# Substitutions in a minibinder against a Burkholderia bacteriophage protein

The target is a bacteriophage protein from Burkholderia.

Target sequence: MEEKLWTVARFPSGDWTYGGKKTDPAYSECEIYQISAVTPKDAIKKAQAQRKKDIKRAKANQTESAENAESR

Starting binder sequence: SNEEEDDENGINEGVPPAAIKEMHDVVRTKGIETKREMRRELRPILRKYLKKVADNEEAMRGLRRLMRRMVRRRFGPNQ

This is the structural model for those sequences.
Amino acid sequence: MEEKLWTVARFPSGDWTYGGKKTDPAYSECEIYQISAVTPKDAIKKAQAQRKKDIKRAKANQTESAENAESR
Amino acid sequence: SNEEEDDENGINEGVPPAAIKEMHDVVRTKGIETKREMRRELRPILRKYLKKVADNEEAMRGLRRLMRRMVRRRFGPNQ
């Protein structure tokens, strides 16, 4: 179980890739993740999961605030 | 060589990031209405990067897979 730190990038189109430098001009519009994983494929899957978690948490916070203001 | 969860999840292995950006930019800026038009617009980019990664079969396979996935995502199953 030897993990490496991967640079993972998500393009606005929904395409994911890894490698290179996080400052690569090709990544200028990308979401960047630094993920520890055994393989680059695992790193991307972890980044995808993290992104889903972040979106879900952000949406829950918005909904909770709106619900408290409106209907609670 | 077969598409599976990687194609479904949009994962690109071995593909130069610049190729992804160029293909994405063309699709975003061109008024592409058909599969034929999309292939026509992406093919020059594909050929350019296939030359750049010559002899790297993983990268070549990844580039072709990227083009197929983009077409399928926009217009359904690749034909």

All structures and binding effects described here come from computation, not from measurement.

## I20W

Under I20W, the interface is predicted to become far weaker than in the reference, the best design so far and at this point the starting sequence. Binder Ile20, in helix 2, rests against target Phe11 and Thr17. With tryptophan there, the binder cannot be placed reliably on the target. The large indole probably overfills a space suited to a compact hydrophobic side chain, and Ile20 stays.

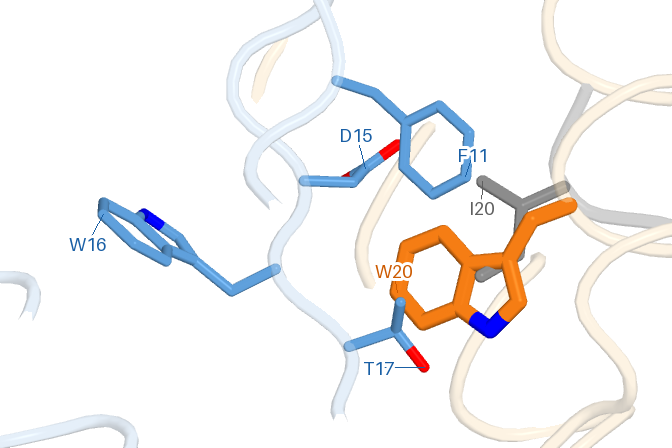
I20W beside target Phe11, Asp15, Trp16 and Thr17, with the old side chain gray, the new one orange and target residues blue. Throughout, dashed lines are the polar contacts of just the one model drawn; the description keeps to bonds found in a majority of the models.

## N12Y

Here N12Y is examined, and it diminishes predicted binding. Binder Asn12 is a loop residue whose side chain hydrogen-bonds to target Asp15 and the backbone of Trp16, while its own backbone bonds to target Trp16 and Thr17. The variant has no dependable bound model. A long aromatic side chain is unlikely to reproduce the geometry of the small amide, and Asn12 is kept.

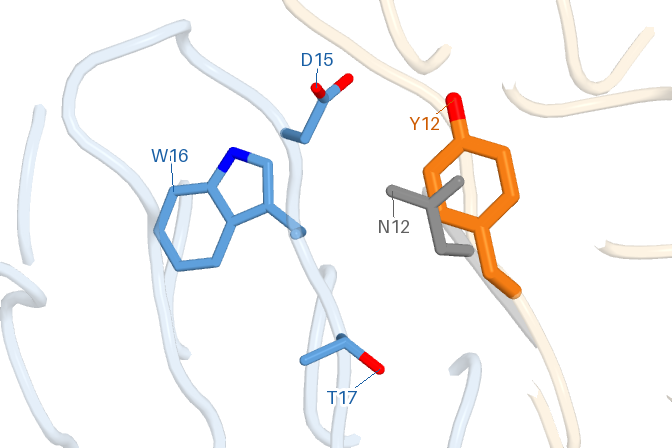
N12Y with target Asp15, Trp16 and Thr17.

## P17Y

The P17Y variant is expected to bind less tightly than the reference. Binder Pro17, in helix 2, lies against target Tyr27, and proline rings often pair well with aromatic faces. Tyrosine leaves the docking uncertain, perhaps because it adds bulk and removes a backbone restraint. Pro17 remains.

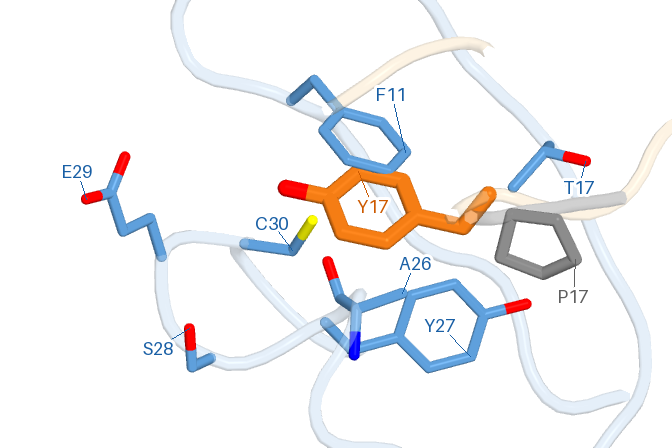
P17Y overlaid on the reference pose, with target residues including Phe11, Ala26 and Tyr27.

## I11L

The computed effect of I11L is unfavorable for binding. Ile11, in the binder's loop, makes a hydrophobic contact with target Ile44, whereas the leucine variant finds no convincing placement. The two side chains are isomers, so the position of the branch seems to matter. The substitution is dropped.

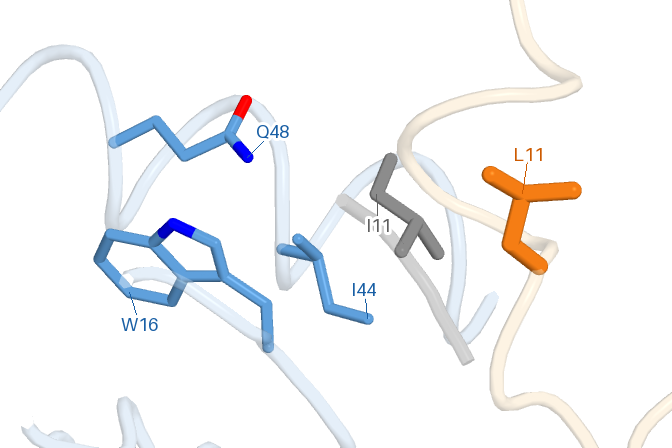
I11L overlaid on the reference pose, near target Trp16, Ile44 and Gln48.

## N12W

Between N12W and the reference, the predicted advantage goes to the reference. The hydrogen bonds from binder Asn12 to target Asp15, Trp16 and Thr17 give way to a complex too uncertain to interpret. As with tyrosine, a large ring probably fits poorly against this target strand. Asparagine is retained.

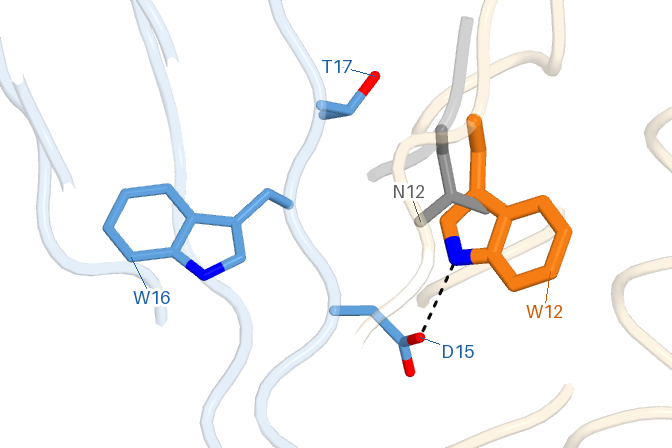
N12W alongside target Asp15, Trp16 and Thr17.

## E13G

With E13G, the modelled interface becomes weaker. Glu13, in the binder's loop, leans on target Tyr18, a reminder that charged side chains also supply packing surface. The glycine variant has no well-defined bound position. Lost packing, a more flexible loop or both could be responsible, and Glu13 stays.

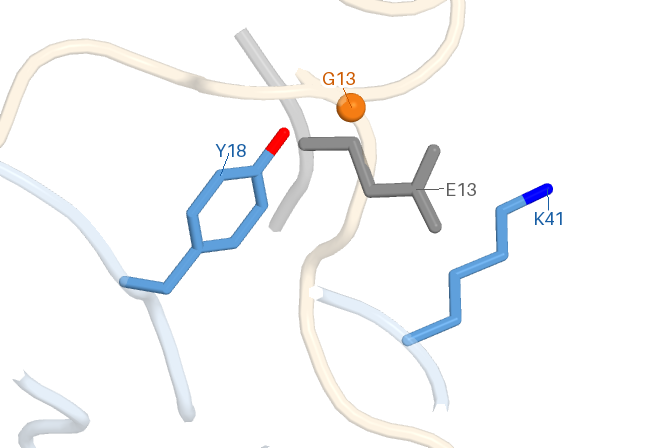
E13G with target Tyr18 and Lys41.

## V15T

Next comes V15T, which reduces predicted binding. Binder Val15, also in the loop, only grazes target Thr17, yet the variant cannot be docked with confidence. Threonine has a similar shape but is more polar. So faint a contact does not explain the loss, and the reference is unchanged.

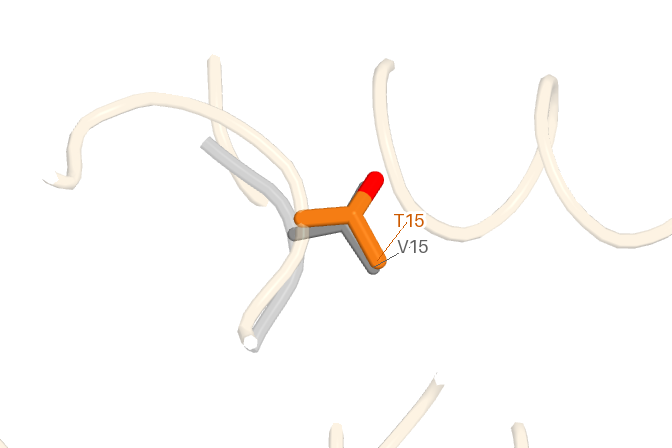
V15T, with no target residue close enough to be drawn.

## K21E

The K21E variant is predicted to hold the target less tightly than the reference does. Binder Lys21, in helix 2, touches target Ala26, and reversing its charge leaves no trustworthy bound arrangement. Glutamate may add repulsion in a region where binder Asp25 already lies near target Glu29. Lys21 is kept.

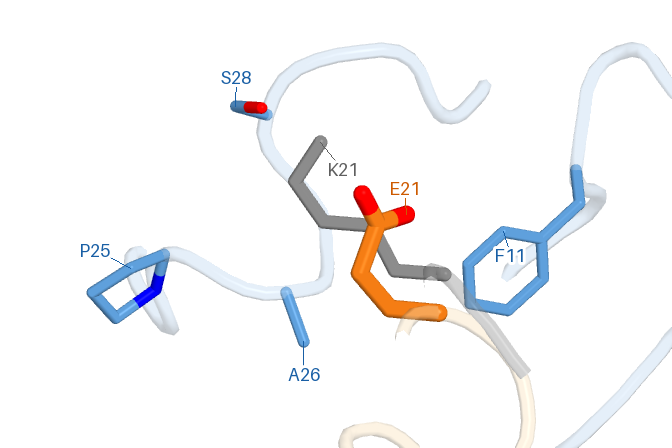
K21E near target Phe11, Pro25, Ala26 and Ser28.

## N9L

The computed effect of N9L is favorable for binding. Binder position 9, in helix 1, hydrogen-bonds to target Gln48 through its backbone both before and after the substitution. Elsewhere, binder Asn12 loses its backbone bond to target Thr17, so the contacts do not account for the gain. One possibility is that leucine, which favors helices more than asparagine does, steadies this segment. The variant becomes the reference.

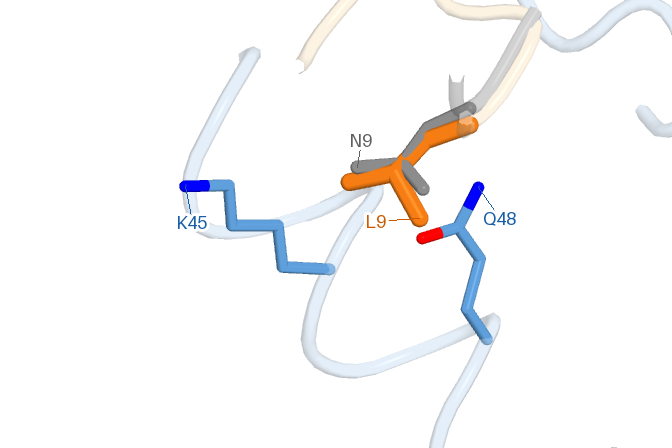
N9L beside target Lys45 and Gln48.

## N56D

Set against the new reference, N56D has the advantage in predicted binding. Binder position 56 lies in a loop, where neither residue makes lasting contact with the target. The salt bridge from binder Glu5 to target Lys45 disappears, which hardly explains an improvement. Any benefit may be indirect, through the binder's fold or overall charge. N56D is carried forward with N9L.

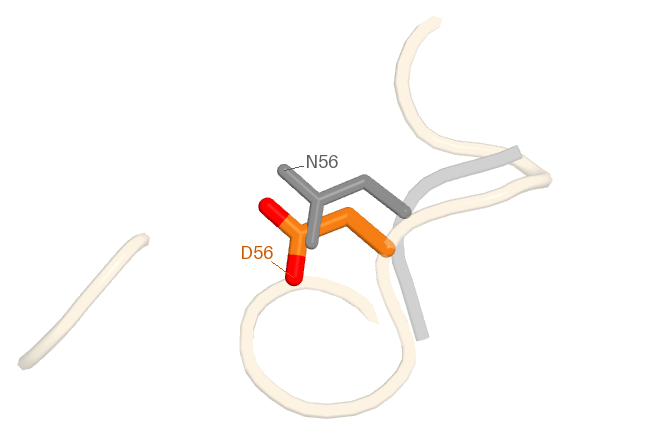
N56D, with no target residue near enough to show.

## N12Q

Under N12Q, the interface is expected to weaken. Like asparagine, binder Gln12 hydrogen-bonds to target Asp15 and pairs backbone to backbone with Trp16. It also packs against Asp15 and restores the bond to target Thr17, but the side-chain bond to the Trp16 backbone is gone. Elsewhere, binder Glu5 regains target Lys45 while binder Ile11 loses it. The extra methylene plausibly puts the amide out of register with the strand, and Asn12 stays.

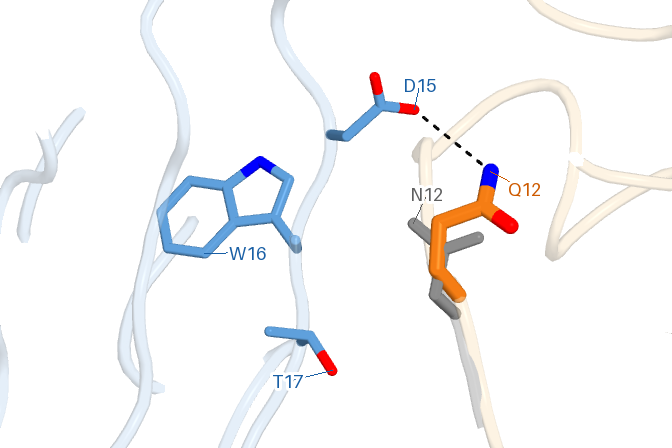
N12Q against target Asp15, Trp16 and Thr17.

## I11V

Here the substitution is I11V, and predicted binding falls sharply. In the current reference, binder Ile11 reaches target Lys41, Ile44 and Lys45. Valine, shorter by one carbon, keeps only Ile44. Taken with I11L, this suggests that the target helix needs both the reach and the branching of isoleucine, which is retained.

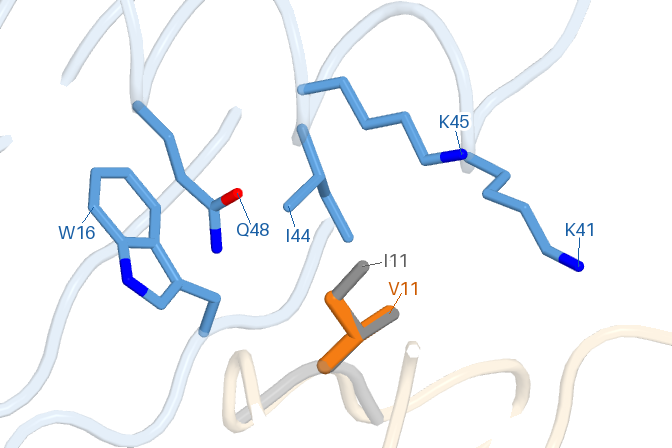
I11V among target Trp16, Lys41, Ile44, Lys45 and Gln48.

## L9V

The L9V variant is predicted to bind far less tightly than the reference. Binder Leu9 bonds to target Gln48 through its backbone, but with valine the binder's placement becomes unreliable. Valine branches right beside the backbone and is less comfortable in helices, so it may disturb helix 1 where it leads into the binding loop. Leu9 remains.

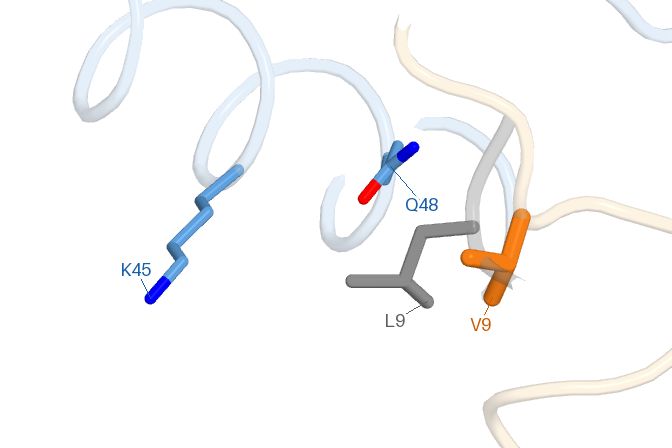
L9V with target Lys45 and Gln48.

## L9M

The modelled effect of L9M on binding is unfavorable. Binder Met9 preserves the backbone bond to target Gln48 and adds packing against Lys45 and Gln48, so the contacts offer no reason for the decline. Methionine also suits helices, which means helix preference cannot be the whole story here. Its greater flexibility may carry a cost. Leucine is kept.

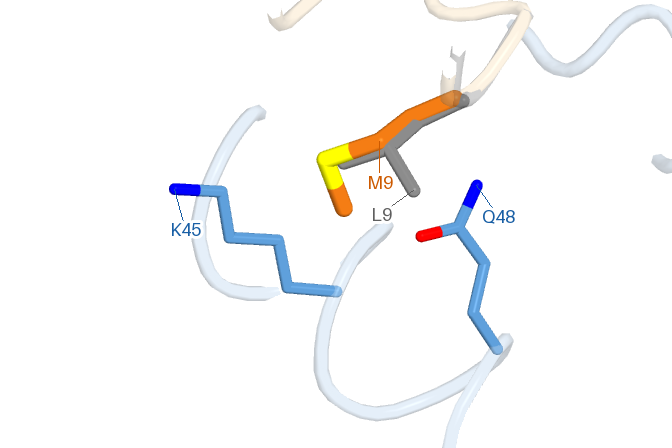
L9M next to target Lys45 and Gln48.

## H24D

In H24D versus the reference, predicted binding favors the variant. Binder His24, in helix 2, rests on target Pro12 and Ser13. Aspartate instead touches target Phe11 and hydrogen-bonds to both the backbone and side chain of Ser13. Binder Asp6 also gains packing against target Lys41, and binder Arg28 against target Pro12. The short carboxylate appears well matched to this target loop's hydrogen-bond donors, enough to outweigh its closeness to the target's negative Glu29. H24D joins N9L and N56D in the reference.

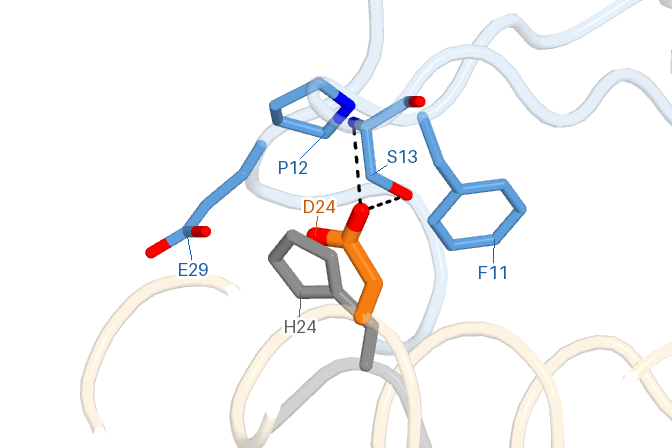
H24D with target Phe11, Pro12, Ser13 and Glu29.

## E13L

Under E13L, the predicted interface becomes neither appreciably stronger nor weaker. Binder Leu13 keeps the contact with target Tyr18 and adds Lys41. Meanwhile, binder Asp6 loses its packing against that lysine, and binder Asn12 regains its bond to target Thr17. Read alongside E13G, this suggests that packing matters more than charge at position 13. The reference keeps Glu13.

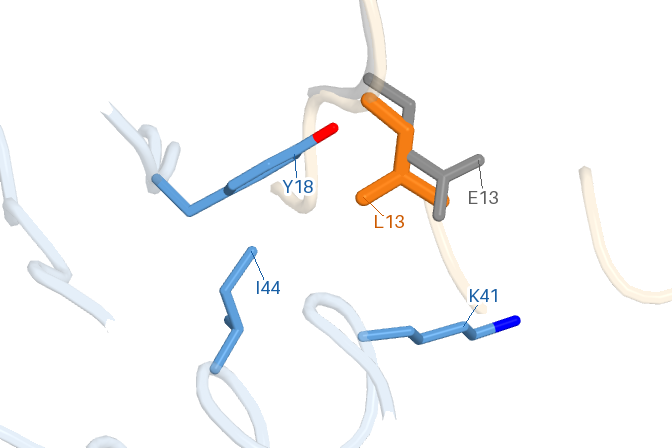
E13L near target Tyr18, Lys41 and Ile44.

## E57P

When E57P is examined, computed binding is essentially unaffected. Binder position 57, in helix 4, has no persistent target contact as either glutamate or proline. Proline may be tolerated because it sits at the start of the helix, where its missing backbone hydrogen matters little. The substitution is not adopted.

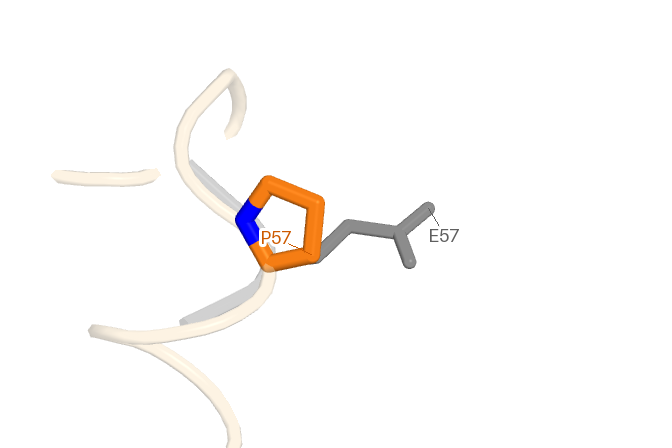
E57P, with no target residue within drawing range.

## The resulting design

The best design combines N9L, H24D and N56D. Its predicted binding is far better than that of the starting binder, and its interface is modelled with confidence.

Final binder sequence: SNEEEDDELGINEGVPPAAIKEMDDVVRTKGIETKREMRRELRPILRKYLKKVADDEEAMRGLRRLMRRMVRRRFGPNQ

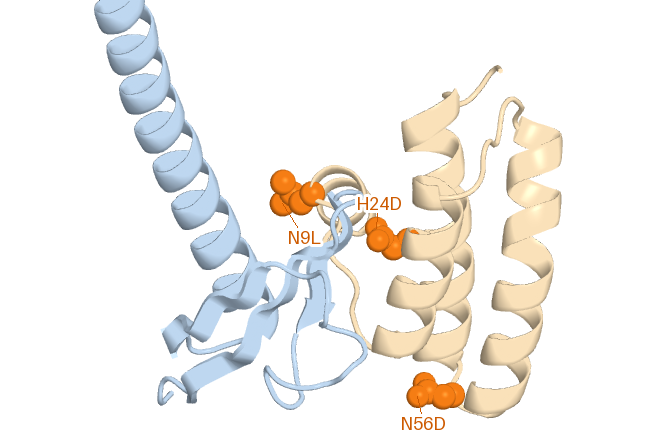
The whole final complex, with the target pale blue, the binder pale orange and the side chains changed by N9L, H24D and N56D as orange spheres.

## What this target wants from a binder

The predictions favor a binder loop that fits closely along the target strand. Binder Gly10 and Asn12 pair with the backbone of target Trp16, and the short amide of Asn12 also engages target Asp15. Binder position 11 does best with isoleucine against target Ile44 and Lys45, while position 13 accepts glutamate or leucine against target Tyr18.

In helix 2, the models favor compact side chains: binder Pro17 on target Tyr27, binder Ile20 on target Phe11 and Thr17, and binder Asp24 bonding to target Ser13. Salt bridges surround this core in the final model, joining binder Glu5 and Asp6 to target Lys45 and Lys41 respectively, binder Arg28 to target Glu29, and binder Arg69 and Arg73 to target Asp15, although no variant tests them directly. Binder Leu9 and Asp56 are also preferred, for reasons their contacts do not reveal.

The predictions argue against large aromatics at binder positions 12, 17 and 20, glycine at 13, glutamate at 21, and valine or methionine at 9. They also disfavor the seemingly mild I11L, I11V, N12Q and V15T, so chemical resemblance alone is a poor guide in this loop.